# Side-chain swaps in a minibinder for a bacterial polyketide cyclase/dehydrase

Target, a bacterial polyketide cyclase/dehydrase: MALTDGMDLDPANVVRSERVEIDAPAAIVWEILTDFANYKAWNPFCIDCDSRLEIGAAVNMKLASYTVPGQVVDNVEYICAIEPERLISWELPFMEIWPYPARRDQIIEPLGPDRCAYNSTDAFFGDNGIHVMRFCGDWVKRAFDDTARALKARAEAIHSERKAA

Starting binder, 64 residues: MAIDELNREEKKKQIKSIAKAVRRIAKEDGDFTDGDLEFIKDWLVFEAMNNGFTKEQALEIIKD

In silico complex, binder last:
């Protein structure tokens, strides 16, 4: 059971990336998303990542700041859903030091043997969710859109190279 | 100065820089509520503590 299960969520406090259609199999997108050590090679937002593909594992991230360009922010969340080639999610529970529970979902839709789509969401739970949405919503949208586009580009490049090999 | 103390001073400068930038943005956008400002403070404190500062040190770094 995820730590954010059952928390109140106003739908207005959910950020959603654009949906990208990718000319590559869902398996390749999954491979990229779960290859945490190589995020630094392609991900414009999560420029360093350390984790294990296991429920409850810490996802240790270094994030490029979208509010102070050139700065890097440390972030840690915990894997809460793994559905191979479909969904990977991580969450941050309510904490006294950080009372802003959130969950990120990264969603893959298979569309055929050589095609899929991807989008991601960030949900800001509870009474404080509106404050997170007001401060972070616009830049989280931009960061998630940038990530979706970069993921598309990398997945299509890998697929193309493997087909030409 | 020891290598560890130099790195710690650099992290302090980065956090101060972020705090100044965020306060400038909040001042320029007059829509921020007390709850919004509390979130900003909590975010900066959390970032400082992730870089090895105590809560008391973090509050002093982002003060003003």
């Amino acid at each position: 059971m995820a730590l954010t299960d059952g928390m109140d969520l106003d739908p207005a406090n959910v950020v959603r990336s654009e949906r990208v259609e990718i000319d590559a199999p869902a398996a390749i997108v999954w491979e990229i998303l779960t290859d945490f050590a190589n995020y630094k090679a392609w991900n414009p937002f999560c420029i360093d990542c350390d984790s294990r593909l296991e429920i409850g594992a810490a996802v240790n991230m270094k994030l490029a700041s979208y509010t102070v360009p050139g700065q890097v922010v440390d972030n840690v969340e915990y894997i809460c859903a793994i559905e191979p080639e479909r969904l990977i999610s991580w969450e941050l529970p309510f904490m006294e030091i950080w009372p802003y529970p959130a969950r990120r979902d990264q969603i893959i839709e298979p569309l055929g043997p050589d095609r899929c789509a991807y989008n991601s969401t960030d949900a800001f739970f509870g009474d404080n969710g509106i404050h997170v949405m007001r401060f972070c919503g616009d830049w989280v949208k931009r960061a998630f859109d940038d990530t979706a586009r970069a993921l598309k580009a990398r997945a299509e490049a890998i697929h193309s190279e493997r087909k030409a090999a | 100065m020891a290598i560890d103390e130099l790195n710690r001073e650099e992290k302090k400068k980065q956090i101060k820089s972020i705090a100044k930038a965020v306060r400038r943005i909040a001042k320029e956008d007059g829509d921020f509520t007390d709850g919004d400002l509390e979130f900003i403070k909590d975010w900066l404190v959390f970032e400082a503590m992730n870089n090895g500062f105590t809560k008391e040190q973090a509050l002093e770094i982002i003060k003003d």

The target site combines a largely hydrophobic loop (M95, I97, W98, P99, Y100) with a helical stretch (H131, V132, R134, F135, C136, D138). It also takes in strand residues K62 and V72 to N75, and loop residues T67, V68 and Q71. The starting binder meets it mainly through helix 2.

All structures and outcomes here come from computation, not from measurement. Each design alters the parent, meaning the best design so far, and is compared with it.

## G35Q

Binder G35, in helix 2, grazes target H131. What does a glutamine do here?

Prediction: No real change, and the parent stays. Q35 rests against target H131 and hydrogen bonds to it, but the added contact appears to count for little.

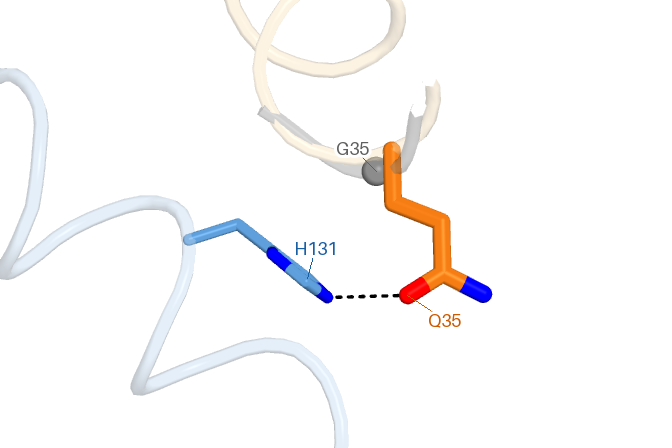
G35Q beside target H131, with the old side chain gray, the new one orange and target residues blue. Here and below, any dashes link polar atoms that lie close in one sampled model; the text goes by what most predictions agree on, which may be fewer bonds.

## D36Q

In helix 2, binder D36 hydrogen bonds to target H131 and forms a salt bridge with target R134. Does its charge matter?

Prediction: The design is about level with the parent and is set aside. Q36 lies against both residues and hydrogen bonds to target R134, so a neutral polar group can apparently stand in.

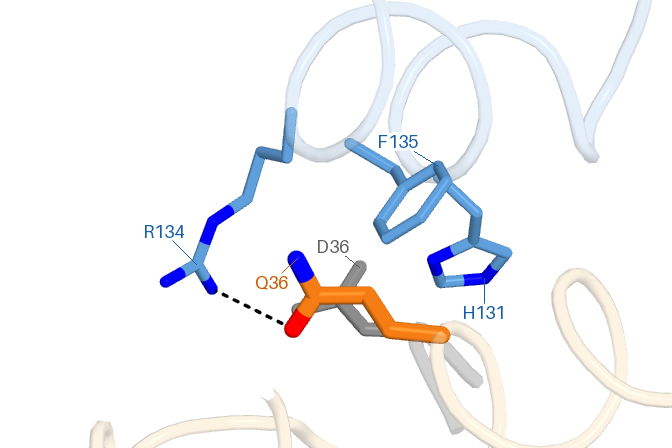
D36Q with target H131, R134 and F135.

## D42I+F46Q

Binder D42 contacts target W98 and hydrogen bonds to target Y100, while F46, a turn along helix 2, covers target M95, I97 and W98. How does swapping both fare?

Prediction: Neither gain nor loss, so the parent stands. I42 meets target W98, P99 and Y100, while Q46 only brushes that loop. One swap may offset the other, or both may be harmless.

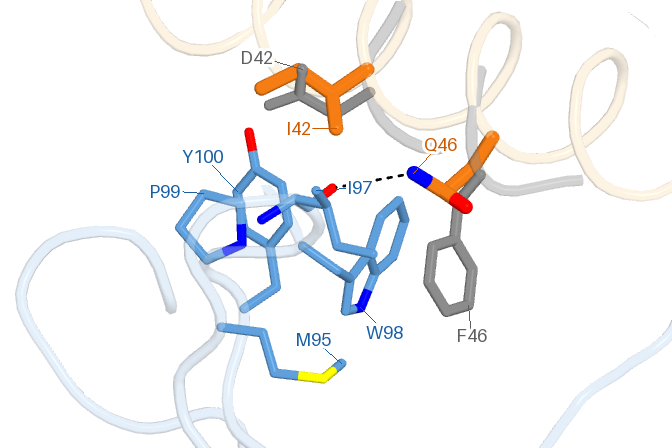
D42I+F46Q with target M95, I97, W98, P99 and Y100.

## D29K

Binder D29, in helix 1, has no lasting contact with the target. What follows from reversing its charge?

Prediction: A large predicted gain, and D29K is carried forward. K29 lies against target R134 and F135, with a backbone hydrogen bond to R134 and a salt bridge to target D138. Lysine probably suits this spot because its long stem can cover neighbouring side chains while its tip pairs with an acid that aspartate would repel.

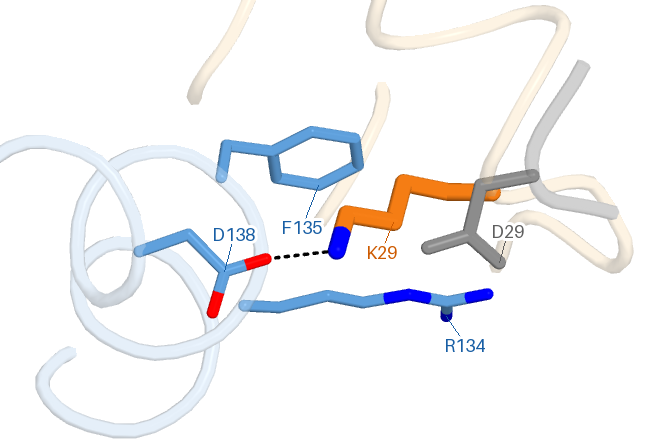
D29K with target R134, F135 and D138, the old binder laid onto the new pose.

## E47F

In this parent, binder E47 of helix 2 just reaches target V73. How does an aromatic ring compare?

Prediction: The two come out about even, and E47 stays. F47 contacts target V68, Q71 and V73, but binder K29 slips off target R134 and F135, which may cancel any benefit.

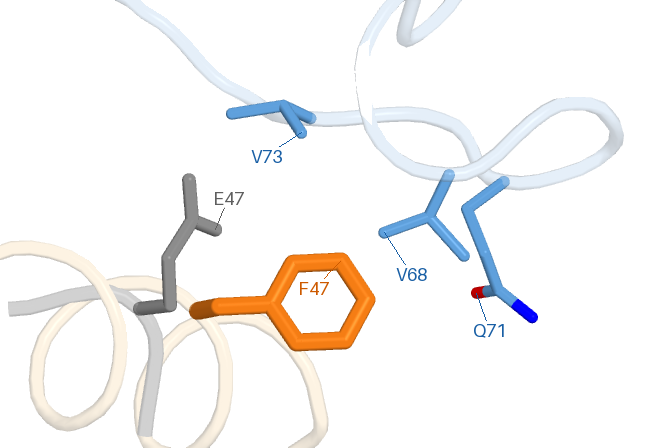
E47F with target V68, Q71 and V73.

## A26E

Binder A26, in helix 1, lightly touches target F135. What happens with a glutamate there?

Prediction: The swap brings a predicted loss and is dropped. E26 finds no steady partner, and binder K29 and G30 lose contacts with the target helix. A longer, charged side chain probably sits poorly beside the nonpolar ring.

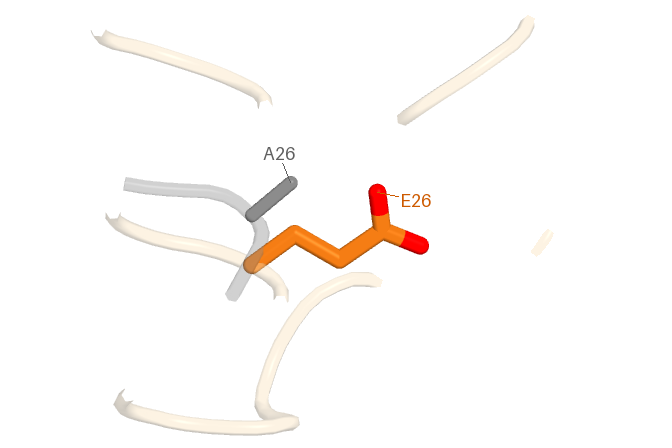
A26E, the old binder laid onto the new pose, with no target residue close enough to draw.

## I25K

Binder I25, also in helix 1, skims target T67 and F135. How does lysine fare in its place?

Prediction: A predicted loss, so I25 remains. K25 keeps only a faint touch on target T67, and binder K29 and G30 again lose contacts. Isoleucine may help seat this end of the helix near target F135.

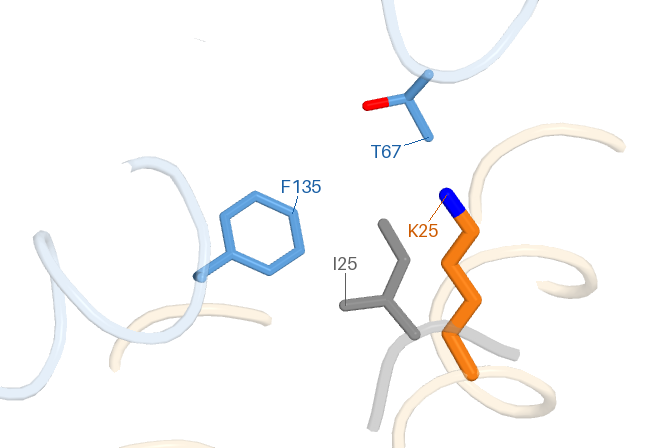
I25K with target T67 and F135.

## D31K+E47V

Binder loop residue D31 makes marginal contact with target R134, as E47 in helix 2 does with target V73. What comes of replacing both acids?

Prediction: The predicted loss is large, and neither swap is kept. The binder shifts on the target, K31 has no stable contact, and V47 still only grazes target V73. Repulsion between K31 and target R134 is plausible, especially as position 47 tolerates phenylalanine, but neither swap is tested alone.

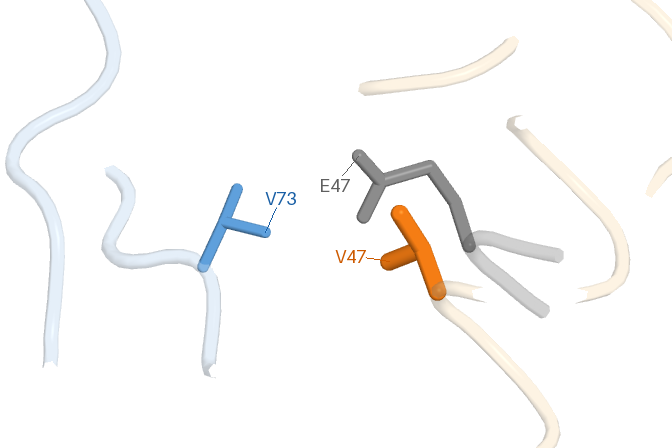
E47V with target V73.

## F39R

Binder F39, in helix 2, sits among target W98, Y100, H131, V132, F135 and C136. What does arginine do in this setting?

Prediction: It causes a large predicted loss, and F39 stays. The model cannot place the binder reliably, so no new contacts can be read. The likely cause is the cost of burying a charge in a mostly hydrophobic pocket.

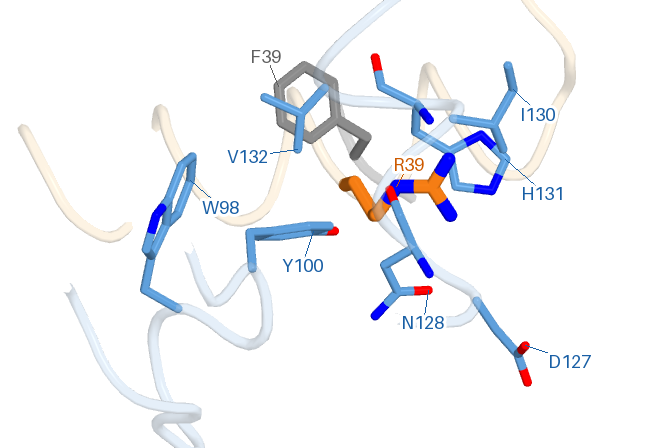
F39R laid onto the earlier design's pose, with target residues including W98, Y100, H131 and V132.

## W43F

Binder W43, in helix 2, leans on target W98 and C136. How does a smaller ring compare?

Prediction: The result is a predicted loss, leaving the parent in place. F43 holds only target W98, and binder K29 and G30 lose contacts. The larger indole may be better at spanning the target's loop and helix.

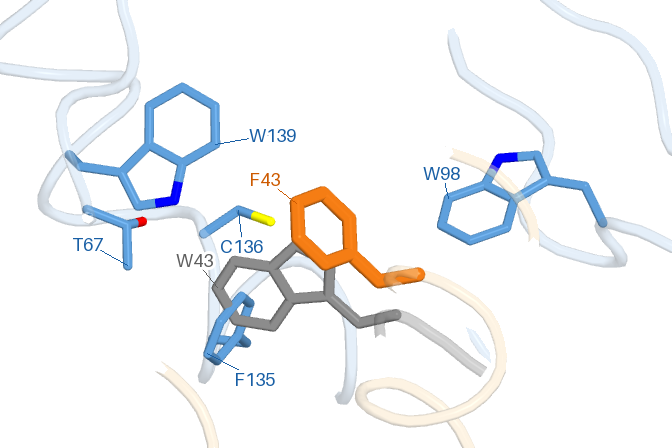
W43F with target T67, W98, F135, C136 and W139.

## N50K

Binder N50, in helix 2, scarcely reaches target D74. What is the effect of lysine?

Prediction: A predicted gain, and N50K joins D29K in the parent. K50 hydrogen bonds to the backbone of target D74, and binder M49 picks up target I97. Extra reach probably helps, as may a positive charge near an acid, though no salt bridge is modelled.

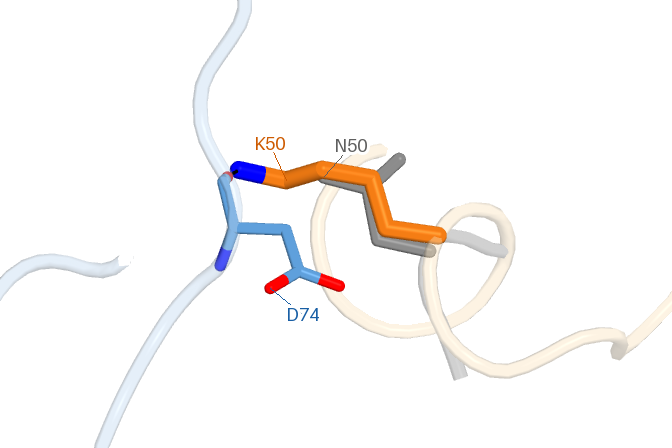
N50K with target D74.

## D42W

Binder D42, in helix 2, rests against target W98 and Y100 and hydrogen bonds to the latter. What happens when it becomes tryptophan?

Prediction: A large loss is predicted, so D42 stays. W42 spreads over target I97 to Y100, but the hydrogen bond goes, along with contacts made by binder Q14, A21 and D36. Since D42I+F46Q gives up that bond at no net cost, bulk that disturbs the wider fit is the likelier reason.

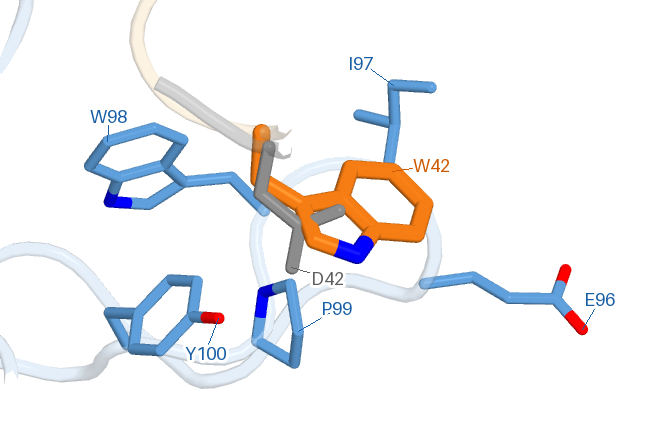
D42W with target E96, I97, W98, P99 and Y100.

## G35D

Binder G35 of helix 2 still makes only slight contact with target H131. How does aspartate fare?

Prediction: This design shows a large predicted loss and is discarded. D35 presses against target H131, while binder Q14, A21 and D36 lose contacts. Glutamine is tolerated in an earlier parent, so the trouble may be a short, charged side chain next to binder D36 more than a lack of room.

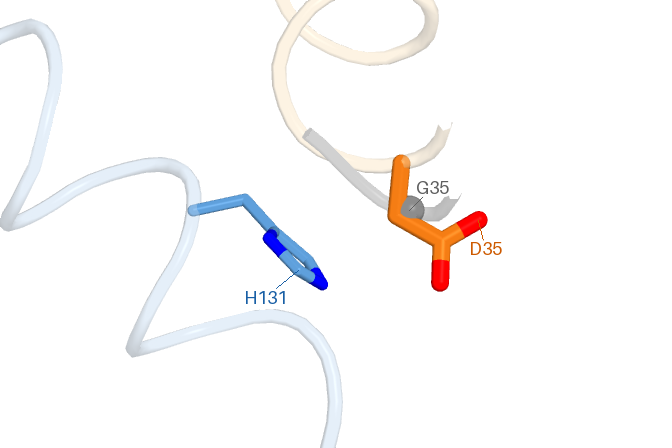
G35D with target H131.

## D4S

Binder D4, in the N-terminal loop, has no regular partner on the target. What does serine change?

Prediction: It gives a predicted gain and enters the parent. S4 hydrogen bonds to target D74, binder A2 meets target K62 and V72, and the backbones of binder I3 and target V72 pair up. Removing an acid that would repel target D74 probably lets the tail settle along the strand.

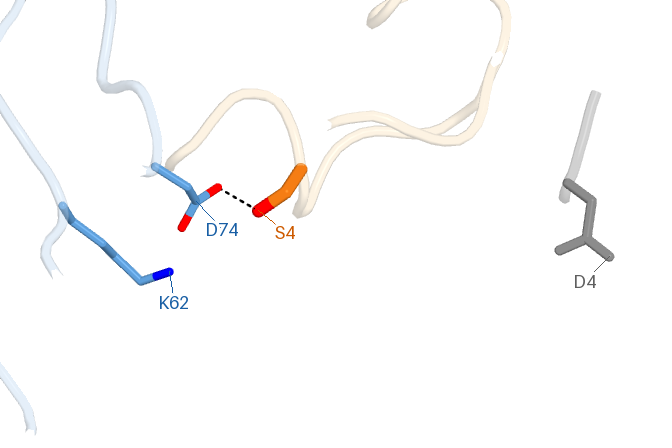
D4S with target K62 and D74, the old binder laid onto the new pose.

## K50N

Binder K50, in helix 2, hydrogen bonds to the backbone of target D74, a residue that binder S4 now also holds. What does restoring asparagine do?

Prediction: A large predicted loss, so K50 is retained. N50 makes no lasting contact, and binder K29 loses its salt bridge to target D138. S4 apparently cannot substitute for the lysine, which may steady the whole pose.

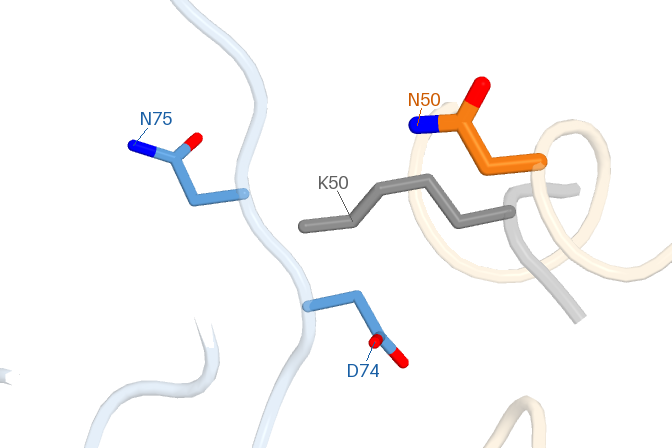
K50N with target D74 and N75.

## S17I+I18M

In helix 1, binder S17 brushes target V68 and Q71, and binder I18 sits against target Q71. How does this pair of swaps fare?

Prediction: Together they yield a predicted gain, and both are carried forward. Each only skims target V68 and Q71, with M18 also near target V73, while binder I3 takes over from Q14 in packing against target Q71. These light contacts do not explain the gain, and neither swap can be credited alone.

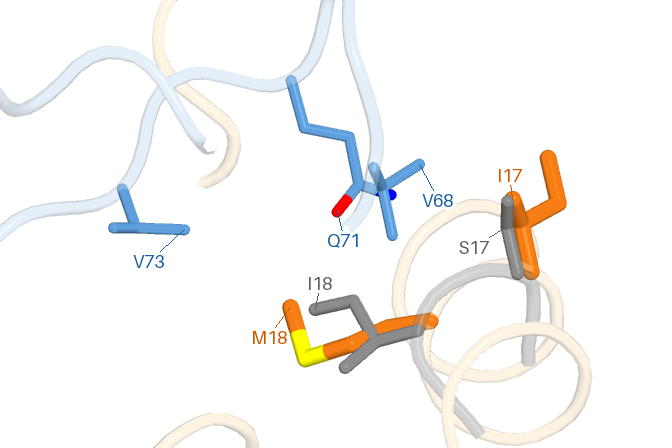
S17I+I18M with target V68, Q71 and V73.

## M18R+W43Y

Binder M18 in helix 1 grazes target V68, Q71 and V73, and W43 in helix 2 now contacts target W98 and F135. What results from swapping both?

Prediction: Essentially no change, and the parent stands. R18 lies along target V68 and hydrogen bonds to target Q71. Y43 keeps both aromatic partners and hydrogen bonds to target T67. Either new bond might make up for the smaller ring, which appears costly in W43F.

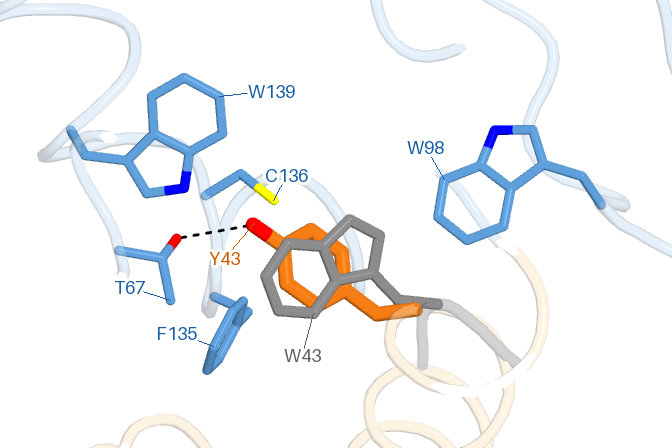
W43Y with target T67, W98, F135, C136 and W139.

## D4S+S17I+I18M+D29K+N50K

The best design overall carries these swaps and shows a large predicted gain over the start.

Final binder: MAISELNREEKKKQIKIMAKAVRRIAKEKGDFTDGDLEFIKDWLVFEAMKNGFTKEQALEIIKD

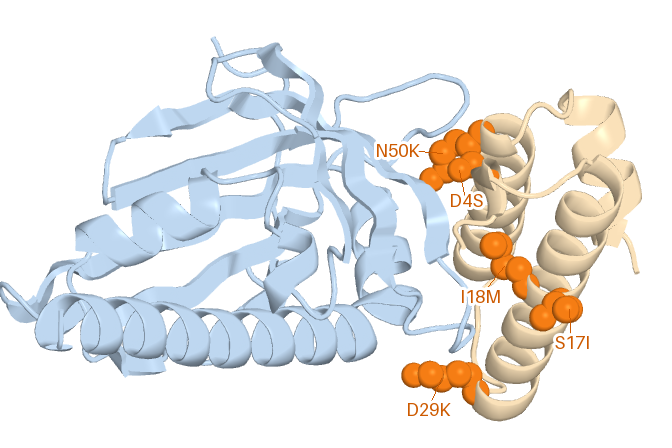
The final complex, target pale blue and binder pale orange, with side chains that differ from the start as orange spheres.

## What this target wants from a binder

The predictions favor an aromatic core on binder helix 2, with F39 in the pocket lined by target W98, Y100 and F135, and tryptophan over phenylalanine at 43. Around it, binder V22, F32 and I40 cover target F135, while binder F46 and M49 cover target I97.

At the edges, they favor lysine at binder position 50 and serine over aspartate at 4, both hydrogen bonding to target D74. Lysine is strongly preferred to aspartate at 29, although its salt bridge to target D138 is not a steady feature of the final model, so removing the acid may be part of the benefit. Binder D31 and D36 pair with target R134, and glutamine also serves at 36. I17 and M18 are favored as a pair.

The swaps to avoid, by these predictions, put arginine at binder position 39, lysine at 25, an acid at 26 or 35, or tryptophan at 42, and possibly a positive charge at 31. A side chain that touches more of the target is not necessarily an improvement, as several add local contacts while the binder loses others elsewhere.